Nanobody substitutions against a dATP/dGTP diphosphohydrolase N-terminal domain-containing protein

The target was a dATP/dGTP diphosphohydrolase N-terminal domain-containing protein.

Target sequence: MSTKTKMKPLPKWFNGDVYPKGGTVENIFTGEPAELNANELSMYDLIMGLTMILERTGYRSEKLMKDHRRGLDWFRRANALAYMILLD

Starting nanobody, numbered sequentially along the chain: QVQLVETGGGLVQPGGSLRLSCTASGFTYSFFWRTWYRQAPGKQRELVAVINANGGIINYTDSVRGRFTISRDNTKNMVYLQMNSLKPEDTAVYYCNVVHSNSWGQGTQVTVSS

Computed backbone of the complex, before any changes:
Amino acid sequence: MSTKTKMKPLPKWFNGDVYPKGGTVENIFTGEPAELNANELSMYDLIMGLTMILERTGYRSEKLMKDHRRGLDWFRRANALAYMILLD
Amino acid sequence: QVQLVETGGGLVQPGGSLRLSCTASGFTYSFFWRTWYRQAPGKQRELVAVINANGGIINYTDSVRGRFTISRDNTKNMVYLQMNSLKPEDTAVYYCNVVHSNSWGQGTQVTVSS
């Protein structure tokens, strides 16, 4: 299966799960759906996992805070519509 | 709709062990991070452990690190929590979840009596 040239590559710092295909994801508060490609889904998954860890640890890890911010920046540039639906 | 069923709780003496299991269904996505939370009487529900889809990123709250082990079996959509060296302060109702879900199961009671 060939990949489309418009799929934004994951950054080198990415350390989450790399998924082979995208899918539909719903905002956890509103239920509003967004379609994500494989890399967007991979980054979304990491962003949500990091959010949970940071909330638990009181936002004390500079590395995780940096990765979380970089993940959000990457995602917004990759898919602004999905960013507004899922991540605000 | 996400349906979550926790099992494996019970009454155990300090120093004992229990293995909790979580069955989950109704996902459109089985790839998200999985979690265990617990809620002791009079306290807020707290995150205990989290595991990503491939098992390569795992995090625990400090009070259980070294004693509890989270694991998952993606072919069965199961998540487990092995709890060793149990202490009275581990007494709580334990809940599993998926990071992106607002649904909760009934939980499973773990009681560690001194």

All structures and outcomes here came from computational prediction, and none was measured in an experiment.

1. There was reason to expect that F31Y with N59L made binding neither stronger nor weaker than in the starting design. In the binder's CDR1 loop, Y31 still lay against target Y19 but lost the backbone hydrogen bond that F31 had made to it. In CDR2, L59 rested on target I53 as asparagine had, while binder L47 and V50 lost contact with target R56 and I53, respectively. Position 59 therefore seemed not to need its amide group. Neither substitution was kept.

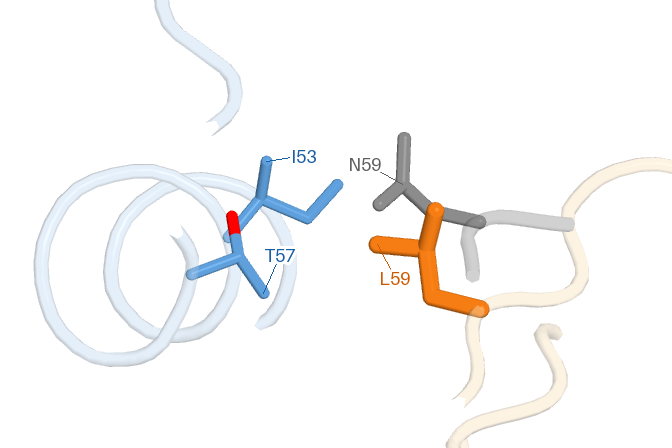
Binder substitution N59L, with the old side chain in gray, the new one in orange, and target I53 and T57 in blue. Each close-up shows one of several predicted models, with close polar atoms joined by dashes; the description keeps to bonds found in a majority of the models.

2. In the N59S and N102T variant, the predicted interaction with the target was preserved. The smaller S59 still reached target I53. In CDR3, N102 had hydrogen-bonded to the backbone of target I28, and T102 found no lasting partner, which suggested that this bond was dispensable. Contact with target M52 passed from binder L47 to V50. The starting design remained the best design so far.

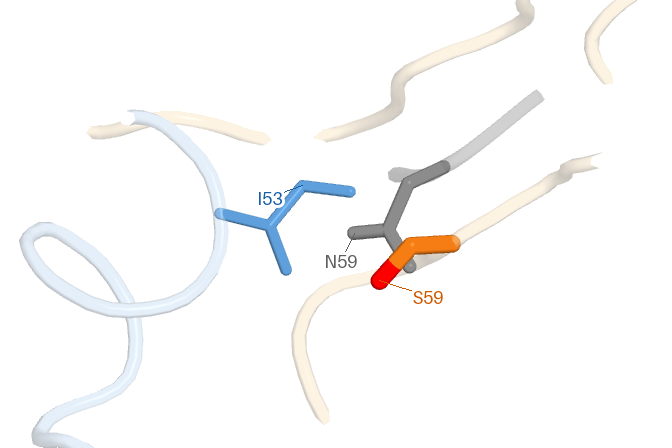
Binder substitution N59S beside target I53.

3. The Y29S and N52E variant looked, in prediction, like a far worse binder than the best design so far. Binder Y29 had rested on target V25, and binder N52 had hydrogen-bonded to target D17. The variant could not be placed reliably on the target, so its contacts were unknown. Glutamate would have replaced a hydrogen bond donor with a negative charge beside an aspartate, making repulsion a plausible cause, although the effect of Y29S was not separated from it. Both were discarded.

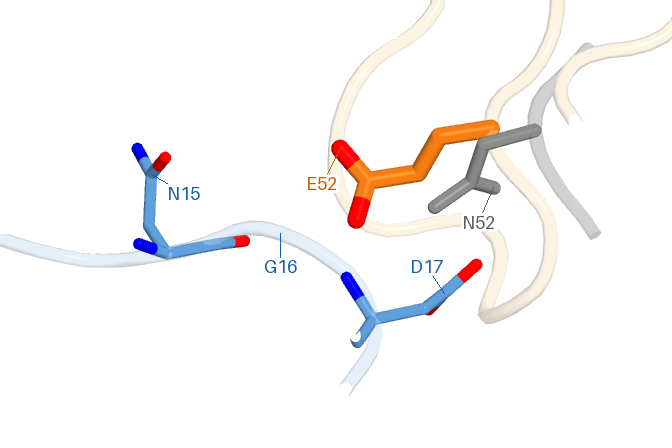
Binder substitution N52E with target N15, G16 and D17.

4. For F31H with V50M, predicted binding to the target was lower. H31 kept the contacts with target Y19 and added target P20, while M50 reached beyond target I53 to G49 and M52. Binder N59 and Y60 also gained hydrogen bonds to target R56. However, binder W33 lost contact with target L46, and its hydrogen bond moved from the side chain of target D45 to the backbone. The longer methionine may have nudged the tryptophan out of place, at a cost that the new contacts did not repay. The pair was dropped.

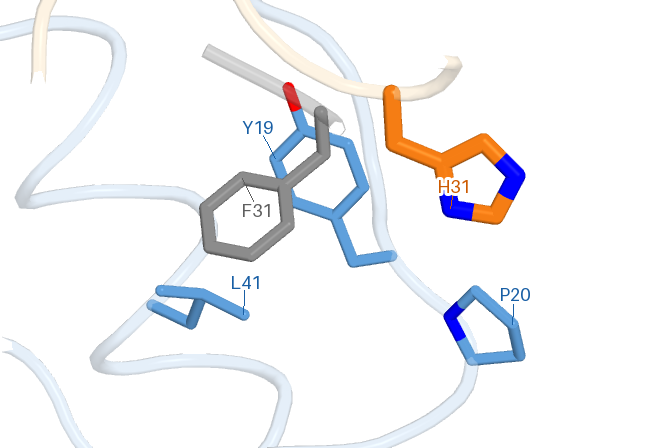
Binder substitution F31H with target Y19, P20 and L41.

5. Versus the best design so far, the Y29F and T35R variant was predicted to be much the weaker binder. Y29 had touched target V25, and T35 had lain against target M52, but no dependable arrangement emerged for the new complex. Y29F removed only a hydroxyl, whereas T35R put a long, charged side chain where a small one had met a nonpolar helix surface. That mismatch was a reasonable suspect, though either substitution could have contributed. Neither was retained.

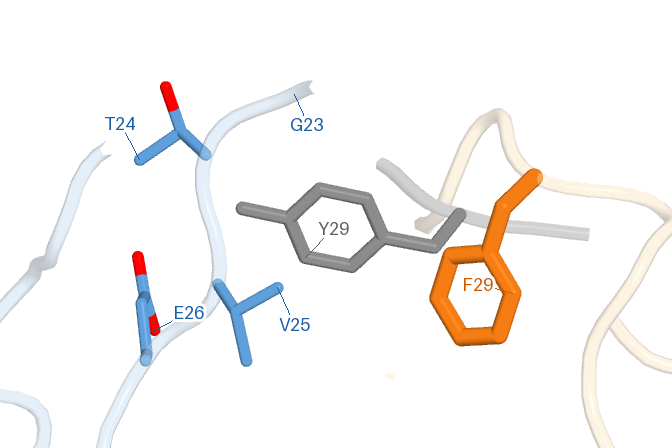
Binder substitution Y29F, with the variant laid onto the earlier design's pose, near target G23, T24, V25 and E26.

6. On this prediction, Y29F with I57A would make binding weaker. The original residues had contacted target V25 and N15, respectively, and the variant's position on the target was again uncertain. Alanine would have offered target N15 much less surface than isoleucine. Since Y29F was shared with the previous design, however, a cost from losing the hydroxyl could not be excluded. The starting design stayed in place.

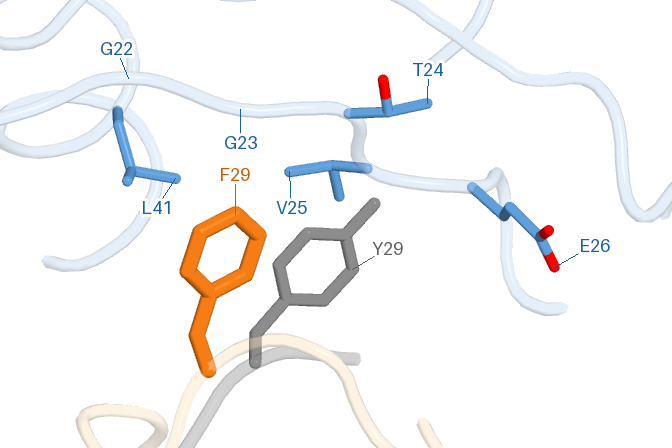
Binder substitution Y29F with target G22 through E26 and L41.

7. There was reason to expect that F31Y with W33H made binding far weaker. F31 had contacted target Y19, while W33 had hydrogen-bonded to target D45 and covered L46, G49 and I53 on the same helix. The variant gave no trustworthy structure of the complex. Because F31Y had been tolerated in design 1, W33H was the likelier cause. A helix glycine leaves room for a broad ring to lie close, and histidine probably could not fill that space as tryptophan did. Both substitutions were set aside.

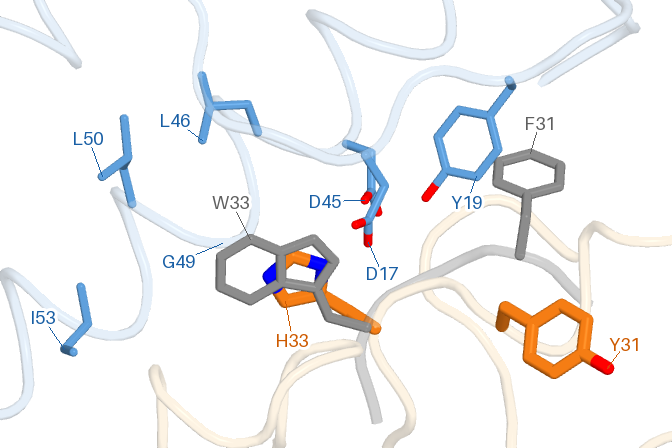
Binder substitutions W33H and F31Y with target residues including Y19, D45, L46, G49 and I53.

8. In the A53K and N54S variant, the modelled interaction with the target was greatly strengthened. K53 kept the backbone hydrogen bond to target D17 and leaned on target Y19, whereas alanine had leaned on D17. S54 retained the backbone and side-chain hydrogen bonds to D17. Elsewhere, binder W33 gained a hydrogen bond to the backbone of target D45 and binder V50 reached target M52, while binder N52 and H100 lost packing against target D17 and Y44, respectively. A positive lysine and a compact hydroxyl donor plausibly suited the acidic target loop, but their shares could not be separated. This became the best design so far.

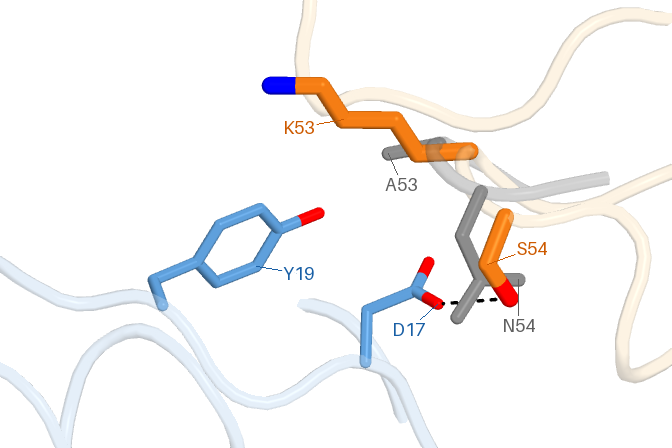
Binder substitutions A53K and N54S with target D17 and Y19.

9. The G56S and H100Y variant looked like a better binder than the best design so far, as modelled. G56 had made no consistent contact, whereas S56 hydrogen-bonded to the backbone of target N15. Y100 kept the histidine's contacts with target I28 and M48, including a hydrogen bond to the M48 backbone, and extended to target M52. Binder N52 also settled back against target D17. The added polar link and a larger ring among the methionines could each have helped, and both substitutions were carried forward.

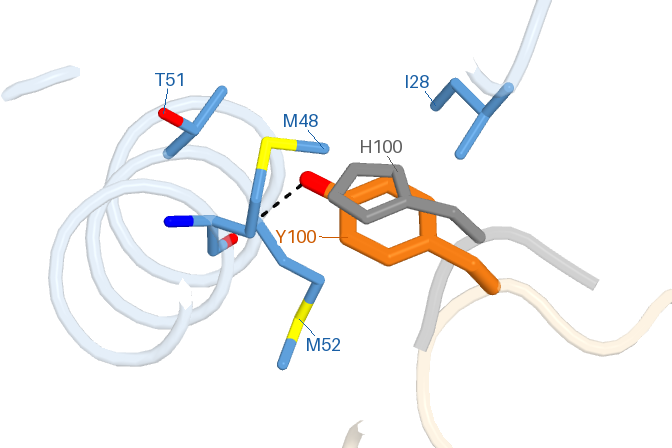
Binder substitution H100Y with target I28, M48, T51 and M52.

10. For S56G with N59R, computed binding to the target was much lower. Returning to glycine removed the hydrogen bond to target N15, and binder N52 again lost its packing against target D17. R59 only grazed target I53, although binder L47 gained contact with target T57. Leucine and serine had been tolerated at position 59, so the length and charge of arginine may have fitted this nonpolar spot poorly, adding to any cost of losing S56. Neither substitution was kept.

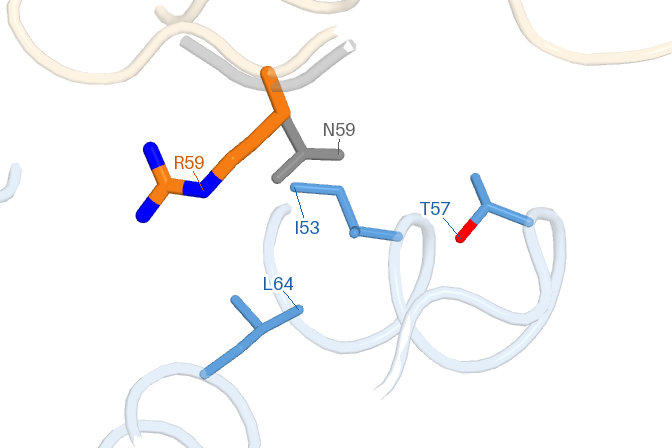
Binder substitution N59R with target I53, T57 and L64.

11. Versus the best design so far, the V50W and K53G variant was predicted to be by far the weaker binder. V50 had fitted against target M52 and I53, and the backbone of K53 had bonded to target D17. The new complex was too uncertain for its contacts to be read. Tryptophan may have been too bulky at position 50, consistent with the methionine in design 4, while glycine removed a positive charge and may have loosened CDR2. The pair was rejected.

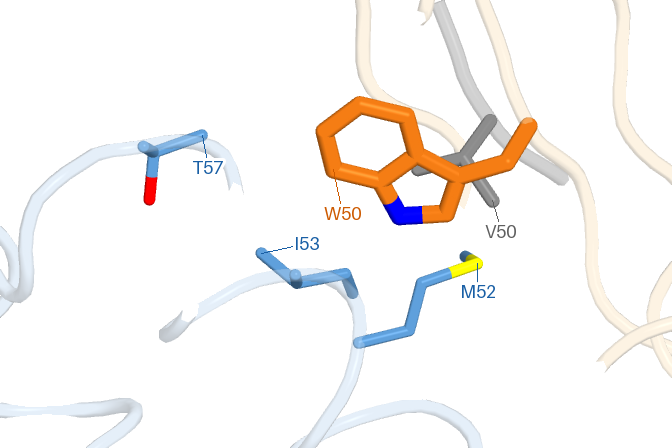
Binder substitution V50W with target M52, I53 and T57.

12. On this prediction, Y29S with S30I would make binding stronger. By this stage neither Y29 nor S30 made a lasting contact with the target. S29 made none either, but I30 reached target V25, pairing branched nonpolar side chains. That contact was the simplest explanation for the gain, though it was not isolated. The result also pointed toward N52E as the problem in design 3, allowing for the different background. Both substitutions were carried forward.

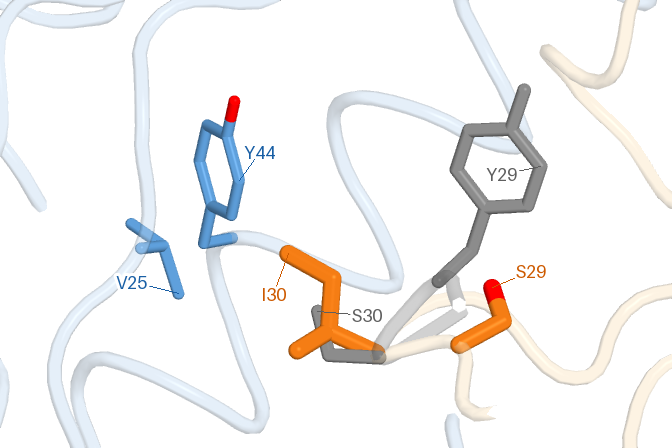
Binder substitutions S30I and Y29S with target V25 and Y44.

13. There was reason to expect that T28P with V99D made binding weaker. Binder position 28 had no stable target contact before or after. V99 had sat against target M52, which D99 scarcely reached. Binder W33 and T35 picked up contact with that methionine, and binder Y37 bonded to target R56, but binder I30, F31 and V50 lost their contacts with target V25, M48 and M52, respectively. A carboxylate is costly to strip of water beside a nonpolar side chain, so V99D was the more likely cause. This design was dropped.

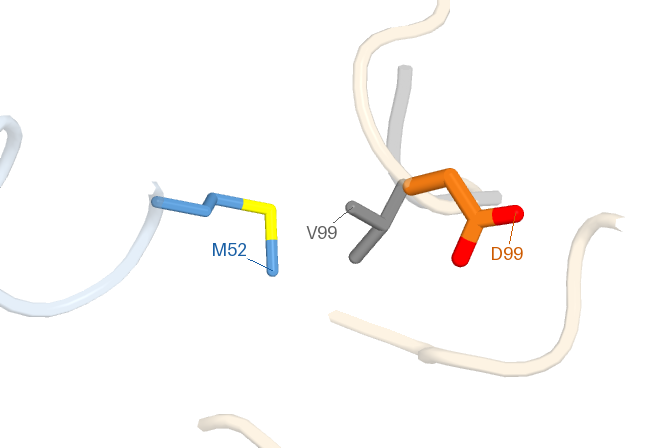
Binder substitution V99D beside target M52.

14. In the S56L and Y100V variant, the predicted interaction with the target was greatly weakened. Leucine, lacking a hydroxyl, lost the hydrogen bond to the backbone of target N15. Y100 had spanned target I28, M48 and M52 and hydrogen-bonded to the backbones of those methionines, whereas V100 reached only I28. Binder W33 gained contact with target I53, apparently with little benefit. Both positions changed in design 9 had lost interactions, so neither could be singled out. S56 and Y100 stayed.

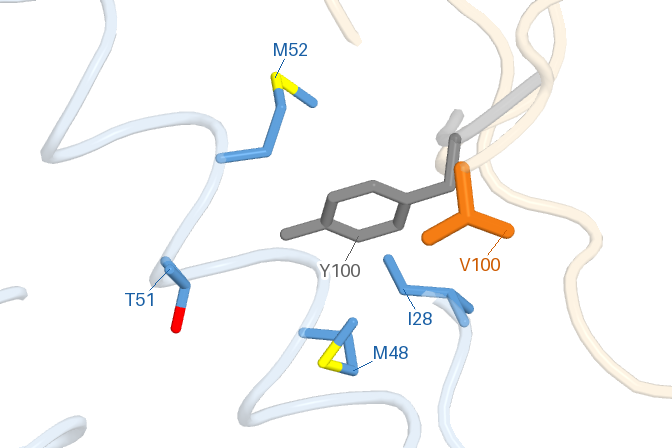
Binder substitution Y100V with target I28, M48, T51 and M52.

15. The T28P and F32D variant looked, in prediction, like a better binder than the best design so far. P28, like threonine, made no regular target contact. F32 had lain against target Y19, while D32 only brushed target D45. Binder F31 gained packing against D45, and binder Y100 lost its packing against target M52. These contacts did not explain the gain, though a change in the shape of CDR1 was possible. Both substitutions were carried forward, and the tolerance of proline here strengthened the case against V99D in design 13.

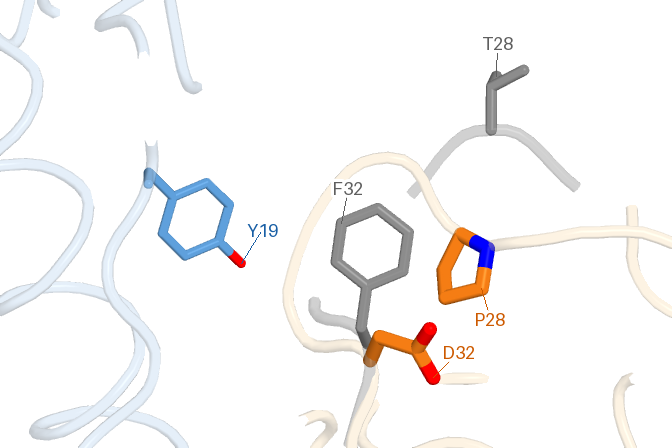
Binder substitutions F32D and T28P with target Y19.

16. For F31Y with S54W, predicted binding to the target was lower. F31 had nestled against target Y44, D45 and M48. Y31 exchanged the D45 contact for target I28 and hydrogen-bonded to Y44. W54 kept the backbone bond to target D17 and lay against D17 and Y19, but lost the serine's side-chain hydrogen bond. Binder S56 gained bonds to the backbones of target G16 and D17. Since F31Y had been tolerated in design 1, losing the small donor at position 54 was a plausible cause, although the surroundings of position 31 had since changed. Neither substitution was kept.

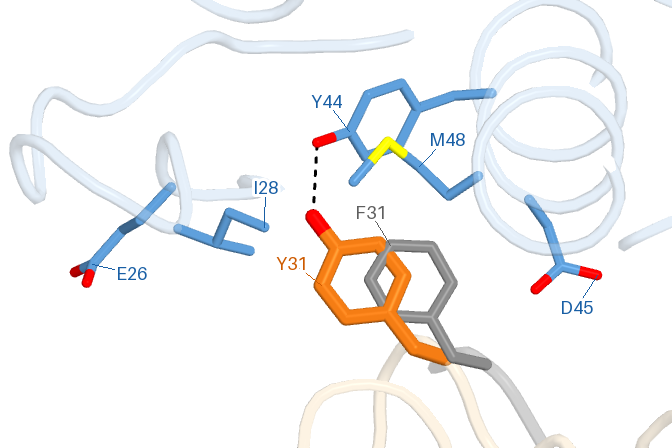
Binder substitution F31Y with target E26, I28, Y44, D45 and M48.

The best design overall was design 15, which carried T28P, Y29S, S30I, F32D, A53K, N54S, G56S and H100Y. It was predicted to bind far better than the starting nanobody, and its interface was modelled with confidence.

Final sequence: QVQLVETGGGLVQPGGSLRLSCTASGFPSIFDWRTWYRQAPGKQRELVAVINKSGSIINYTDSVRGRFTISRDNTKNMVYLQMNSLKPEDTAVYYCNVVYSNSWGQGTQVTVSS

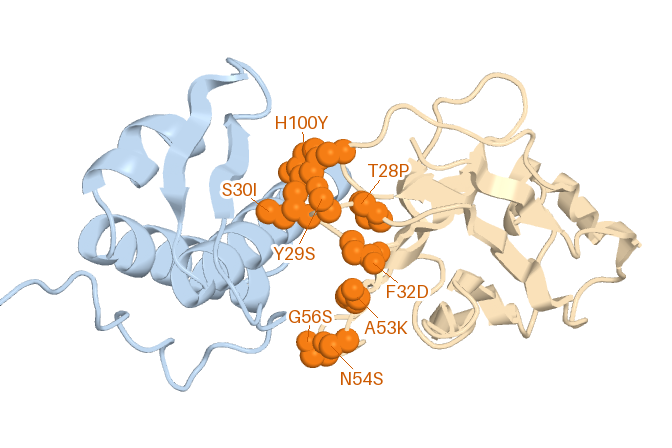
The whole final complex, with the target in pale blue, the binder in pale orange and the side chains that differ from the start as orange spheres.

At the target's N15 to D17 loop, the predictions favored compact hydrogen bond donors in CDR2. Binder N52, S54 and the backbone of K53 engaged target D17, while binder S56 and I57 met target N15. Along the target helix, they favored nonpolar and aromatic side chains: binder I30 and F31 around target Y44, binder W33 across target D45, L46 and G49, small valines at binder 50 and 99 against target M52, and binder Y100 on target I28 and M48. In the final model the framework also took part, with binder L47 against target R56 and a salt bridge from binder D62 to target R60.

The predictions disfavored designs with acids at binder 52 or 99, arginine at 35 or 59, bulky residues at 50 or 54, smaller side chains at 33, 57 or 100, or the loss of K53 or S56. Because the substitutions came in pairs, each of these preferences remained an inference.